Researcher: The target is the GIY-YIG domain of UvrABC system protein C from Leptospira borgpetersenii serovar Hardjo-bovis.

Target sequence: ISPGCYLWKSRKGEVLYIGKAKNLDKRVRNYLKENHPDIKTRALQKEIFDLDWIATGTEKEALILEATLIKKHNPRFNV

Starting nanobody, numbered sequentially along the chain: QVQLVESGGGLVQAGGSLRLSCAASGRIFLGDRMGWFRQAPGKEREFVAVVSAIGGRTDYAHSVKGRFTISRDNAKNTVYLQMNSLKPEDTAVYYCAVRRPRLGSDEYDYWGQGTQVTVSS

Here is the predicted structure of the unmutated complex.
Amino acid sequence: ISPGCYLWKSRKGEVLYIGKAKNLDKRVRNYLKENHPDIKTRALQKEIFDLDWIATGTEKEALILEATLIKKHNPRFNV
Amino acid sequence: QVQLVESGGGLVQAGGSLRLSCAASGRIFLGDRMGWFRQAPGKEREFVAVVSAIGGRTDYAHSVKGRFTISRDNAKNTVYLQMNSLKPEDTAVYYCAVRRPRLGSDEYDYWGQGTQVTVSS
Repeated sequence: ISPGCYLWKSRKGEVLYIGKAKNLDKRVRNYLKENHPDIKTRALQKEIFDLDWIATGTEKEALILEATLIKKHNPRFNV
Repeated sequence: QVQLVESGGGLVQAGGSLRLSCAASGRIFLGDRMGWFRQAPGKEREFVAVVSAIGGRTDYAHSVKGRFTISRDNAKNTVYLQMNSLKPEDTAVYYCAVRRPRLGSDEYDYWGQGTQVTVSS
């Protein structure tokens, strides 16, 4: 496994949400669970079409990259 | 490292149906995007259908909407293309493709060798 950042994207390519993960496959499976109690998460799930990923060498690098990507894209679903 | 093998092509009369399968050897993730493309002689390869990285969402070329249905079976590492109401214009070599999630590229990373579909009038 490798730390990194993931970007959820809409059908038209809009970056909807950016996060970091140690295990991308586990993170994706958790997003696919139905009936998530959080209304924002359910709204995100309805728009997700595609996924981008970029691996980093360390968790510290992933944290820094996540902050950089959020600042760059200002995704609608990041608070 | 993924190898893709298409099957199910052949000769069919116009108005008929075929079901293509694409079996993947190697690991396929829920985050991978899978699709079908086709190439007729003398033409460039064109998009046919895609199933989203998370599965369940699909998109189609205008020319096949309502006639073709893409699906994926993650347990079997297989993507399918159900082709109904076939027309001679659908004659082509059909390729399946897989895109790994990676920042900065929408290109598909793995391609099959193709399966011939021939639709006679």

Modeller: All structures and binding outcomes here are computed predictions, not measurements.

Researcher: Would you expect L30->M in the binder's CDR1 to destabilise the complex?

Modeller: No, predicted stability stays about the same. Methionine rests against target R29 and L32 just as leucine does, so one hydrophobic side chain seems to stand in for the other. The starting design remains the current lead.

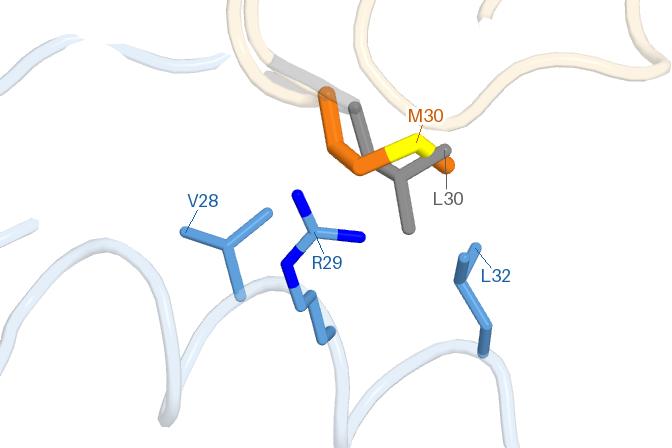
L30->M beside target V28, R29 and L32, with the old side chain gray, the new one orange and target residues blue. In every panel, a dashed line is a polar contact in that particular model; the text goes by what most predictions agree on, which may be fewer bonds.

Researcher: Evaluate L30->A: better binder, worse binder, or equivalent?

Modeller: Predicted to be equivalent, so leucine stays. Alanine keeps target R29, loses L32 and hydrogen-bonds to D25 through its backbone. Binder F29 and P101 also pick up target W53, which may offset the lost packing.

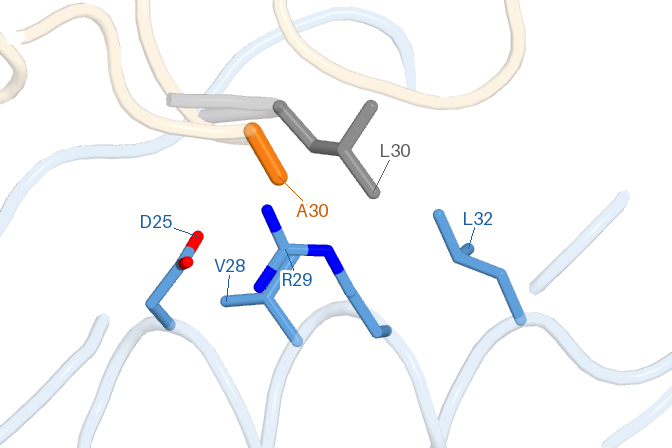
L30->A with target D25, V28, R29 and L32.

Researcher: Give a verdict on R102->K in CDR3: tighter, looser, or the same?

Modeller: Tighter in the prediction, and this candidate becomes the current lead. Both side chains only graze target D52 and W53, with lysine also brushing L51, so direct contacts explain little. Elsewhere, binder P101 gains packing against target L24, and binder R57 loses a like-charge approach to target R11. Either might help.

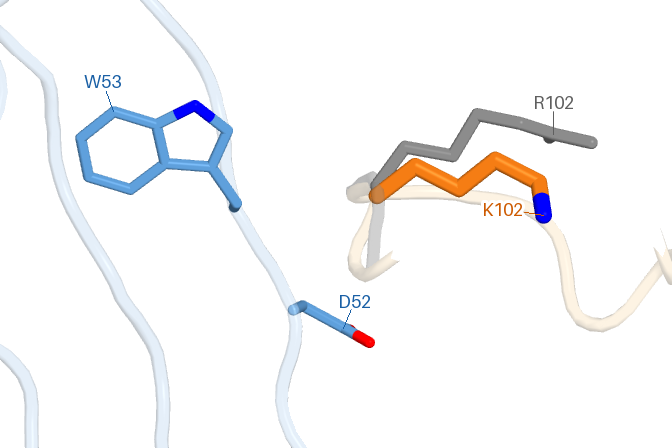
R102->K with target D52 and W53.

Researcher: Is binding lower or higher after G55->N in CDR2?

Modeller: Predicted binding is lower, so glycine stays. It has no steady target contact, whereas asparagine hydrogen-bonds to the backbone of target I48. Binder S52 gains a hydrogen bond too, but binder R57 loses contacts with target Q45 and K46 and again approaches R11, while binder F29 leaves target D25. The new bonds may not repay that rearrangement.

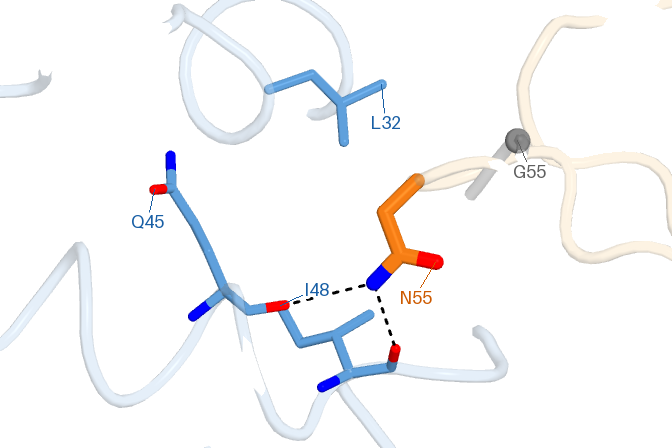
G55->N with target L32, Q45 and I48.

Researcher: Does R57->I in CDR2 improve recognition of the target?

Modeller: Yes, modelled recognition improves, making this the current lead. Arginine hydrogen-bonds to the target backbone at Q45, K46 and I48 and lies against K46 and F49. Isoleucine gives up those bonds and packs against target E47 and F49, while binder R33 also reaches that ring. A hydrophobic side chain plausibly suits this aromatic patch better than a positive charge near target R11 and K46.

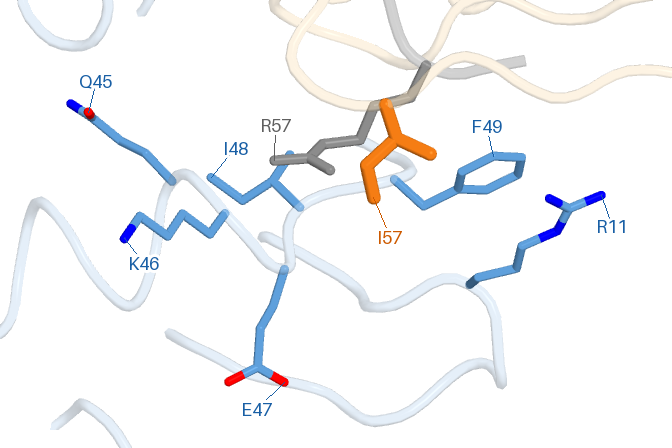
R57->I with target R11 and Q45 through F49.

Researcher: Would I regret ordering L103->S + D106->S in CDR3, binding-wise?

Modeller: No, predicted binding improves, and both changes join the current lead. Serine at 103 touches target I54, as leucine does. Serine at 106 removes a negative charge near target D50, although binder G104 loses a backbone hydrogen bond to target D52. Relief of repulsion is a reasonable explanation, but the two changes' contributions cannot be separated.

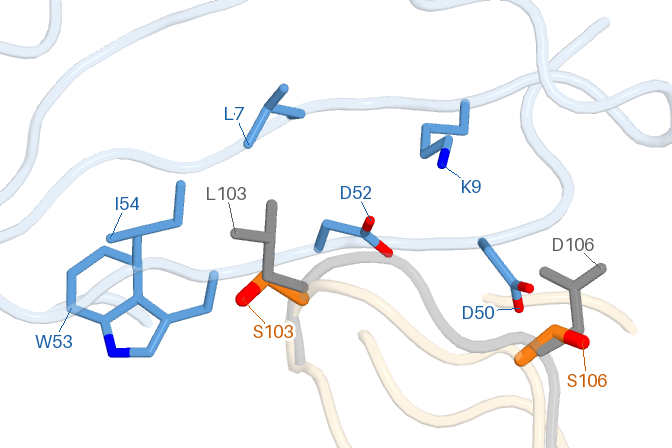
L103->S + D106->S with target residues including D50, D52, W53 and I54.

Researcher: Would you expect S52->V in CDR2 to destabilise the complex?

Modeller: Yes, it is predicted to be greatly destabilised, so serine stays. Serine sits against target F49, and with valine the binder has no reliable placement. A branched side chain may crowd that spot, but there are no dependable new contacts to confirm it.

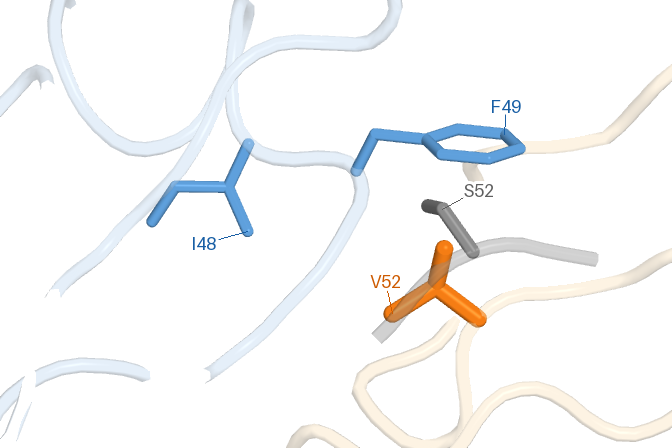
S52->V laid onto the earlier design's pose, with target I48 and F49.

Researcher: How does D32->L in CDR1 rate: better, worse, or equivalent?

Modeller: A far worse binder by prediction, and it is dropped. Neither residue contacts the target steadily, yet target D25 loses its salt bridge with binder R27 and its packing with binder F29. The aspartate may support the shape of CDR1.

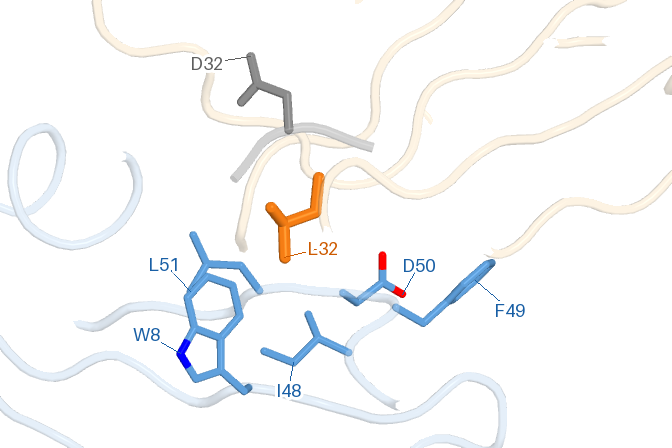
D32->L with target W8 and I48 through L51.

Researcher: What is the verdict on G55->N in the current lead, which now has isoleucine at 57?

Modeller: Much looser predicted binding, so glycine stays. Asparagine adds a hydrogen bond to the backbone of target Q45, where glycine has no steady contact. However, binder A53 loses its backbone bond to target F49 and its contact with D50, and binder I54 leaves target Q45. Glycine may permit a loop shape that asparagine disturbs.

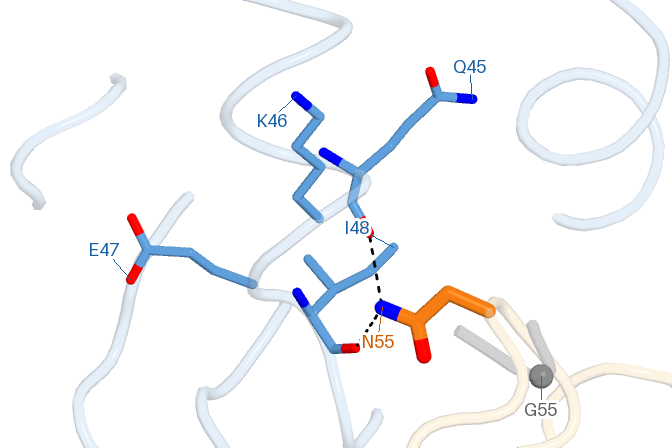
G55->N with target Q45, K46, E47 and I48.

Researcher: Is binding lower or higher after L30->F + G55->N?

Modeller: Far lower, as modelled, and neither change is kept. Phenylalanine retains leucine's contacts, adding target V28 and a backbone hydrogen bond to D25, while asparagine again bonds to target Q45. But binder R27 loses its salt bridge to target D25, and binder R33 comes off target F49. G55->N is the likely cause, given its effect alone.

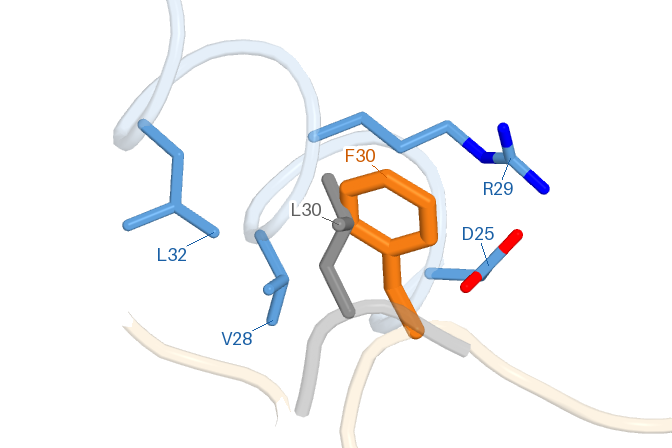
L30->F with target D25, V28, R29 and L32.

Researcher: Does L30->F alone improve recognition?

Modeller: No, predicted recognition is essentially unaffected, and leucine stays. The ring lies against the same target residues, R29 and L32. This patch appears to tolerate nonpolar side chains of quite different sizes, which further implicates asparagine in the previous candidate.

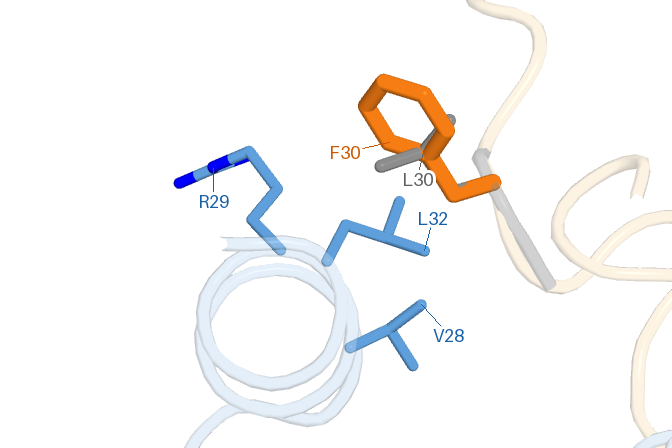
L30->F with target V28, R29 and L32.

Researcher: Is R100->L + G104->F in CDR3 something I'd regret ordering?

Modeller: Probably; computed binding gets much worse, and the current lead stands. Position 100 has no steady target contact before or after, and 104 only skims target D52 either way. Binder K102 loses a backbone hydrogen bond to target W53, and binder R27 loses target D25. The new hydrophobic groups may reshape the loop without finding anything to pack against, though neither can be singled out.

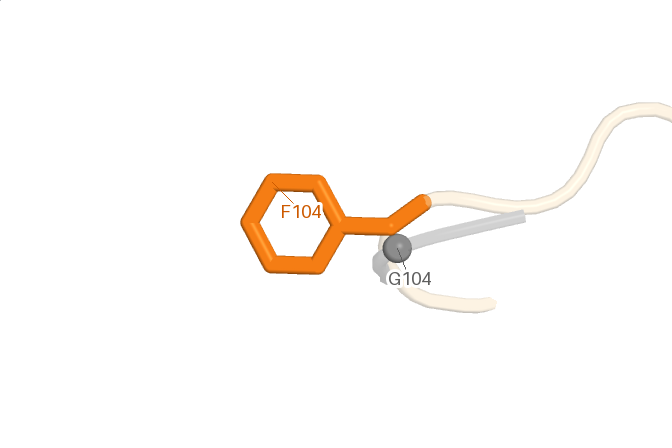
G104->F, with no target residue close enough to be drawn.

Researcher: Would R33->K in CDR1 destabilise the complex?

Modeller: Yes, severely in the prediction, so arginine stays. Lysine preserves the salt bridge to target D50 but loses arginine's packing against F49. Binder D59 picks up that ring, while binder A53 loses its hold on target F49 and D50. Charge alone seems insufficient; arginine's longer reach and flat end may let it serve both residues.

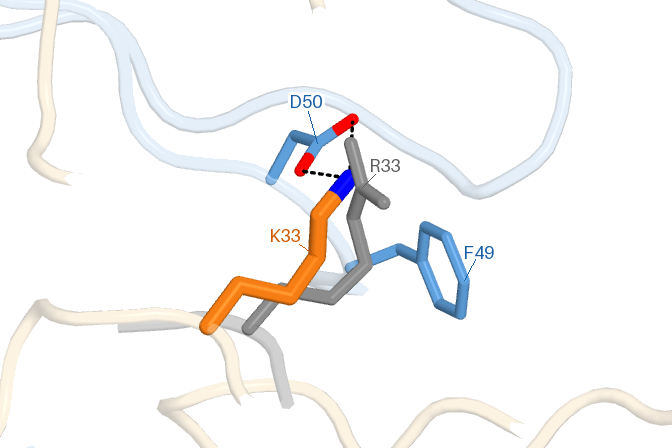
R33->K with target F49 and D50.

Researcher: Evaluate G55->N + K102->L: better, worse, or equivalent?

Modeller: A far worse predicted binder, and it is set aside. In the current lead, G55 has no steady contact and K102 pairs backbones with target W53. This candidate cannot be placed with confidence, so contacts cannot apportion the loss.

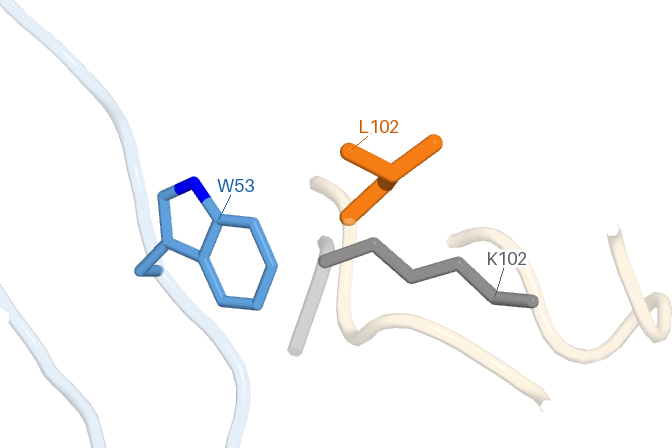
K102->L with target W53.

Researcher: And D59->K in CDR2: tighter, looser, or the same?

Modeller: About the same by prediction, so aspartate stays. Its salt bridge with target R11 becomes a like-charge encounter, though packing against R11 persists. The contacts don't explain this tolerance; perhaps water screens the charges.

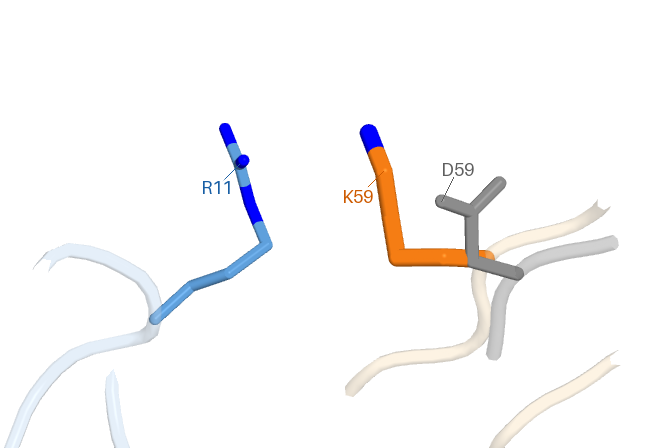
D59->K with target R11.

Researcher: Is binding lower or higher after K102->L alone?

Modeller: Predicted binding is far lower, even without G55->N, and lysine stays. Leucine leaves no trustworthy bound arrangement. Lysine's bond to target W53 uses backbone atoms that leucine also has, so the side chain may matter through loop shape or attraction to nearby target D52.

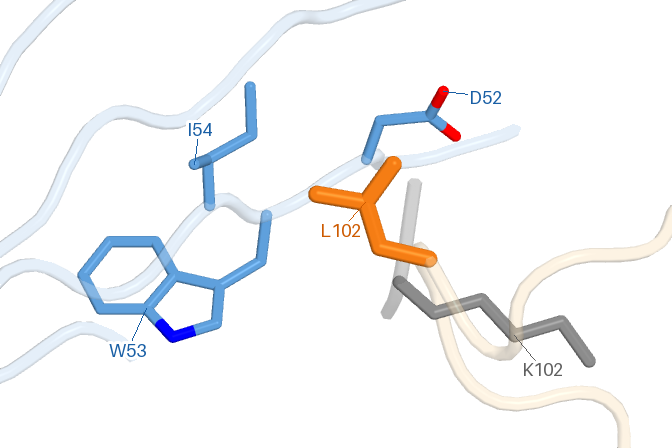
K102->L laid onto the earlier design's pose, with target D52, W53 and I54.

Researcher: Does R33->L confer improved recognition?

Modeller: No, modelled recognition worsens sharply, and arginine stays. No dependable binding position emerges. Leucine cannot replace the salt bridge to target D50, and together with the lysine result this suggests a need for both positive charge and packing against target F49.

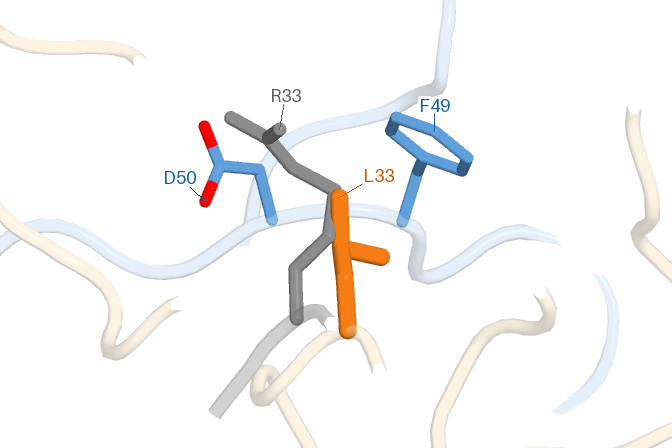
R33->L laid onto the earlier design's pose, with target F49 and D50.

Researcher: Which design is best overall?

Modeller: The one carrying R102->K + R57->I + L103->S + D106->S. It is predicted to bind far better than the start, with a confidently modelled interface.

Final sequence: QVQLVESGGGLVQAGGSLRLSCAASGRIFLGDRMGWFRQAPGKEREFVAVVSAIGGITDYAHSVKGRFTISRDNAKNTVYLQMNSLKPEDTAVYYCAVRRPKSGSSEYDYWGQGTQVTVSS

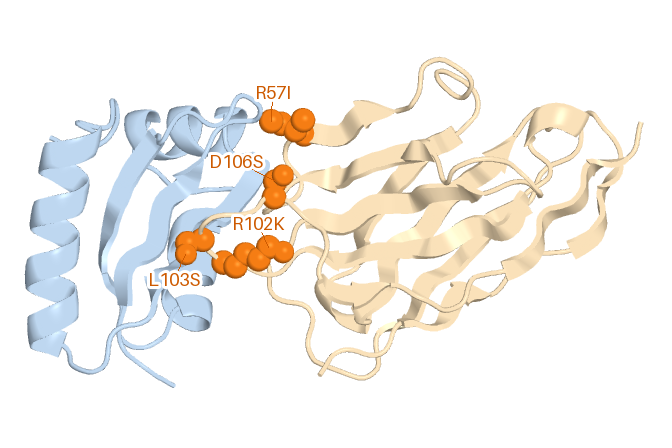
The whole final complex, with the target pale blue, the binder pale orange and side chains that differ from the start as orange spheres.

Researcher: What does this target want from a binder?

Modeller: The predictions favor a binder that grips the target strand from F49 to I54. Target F49 is surrounded by binder R33, V50, S52 and I57, with small serine preferred to valine at 52 and hydrophobic isoleucine to arginine at 57. The strand's acids suit arginines: binder R33 meets target D50, and binder R99 meets both D50 and D52. Binder A53 and K102 pair backbones with target F49 and W53, and lysine at 102 does better than arginine or leucine. Binder I54 and P101 add nonpolar packing, and serines at 103 and 106 are favored as a pair.

On the binder's periphery, R27 and F29 engage target D25, position 30 accepts various nonpolar side chains, and 59 tolerates either charge. The predictions argue against lysine or leucine at 33, and against G55->N, D32->L and R100->L + G104->F. Those last positions make little or no contact in the final design, but may hold the loops in the shape this target needs.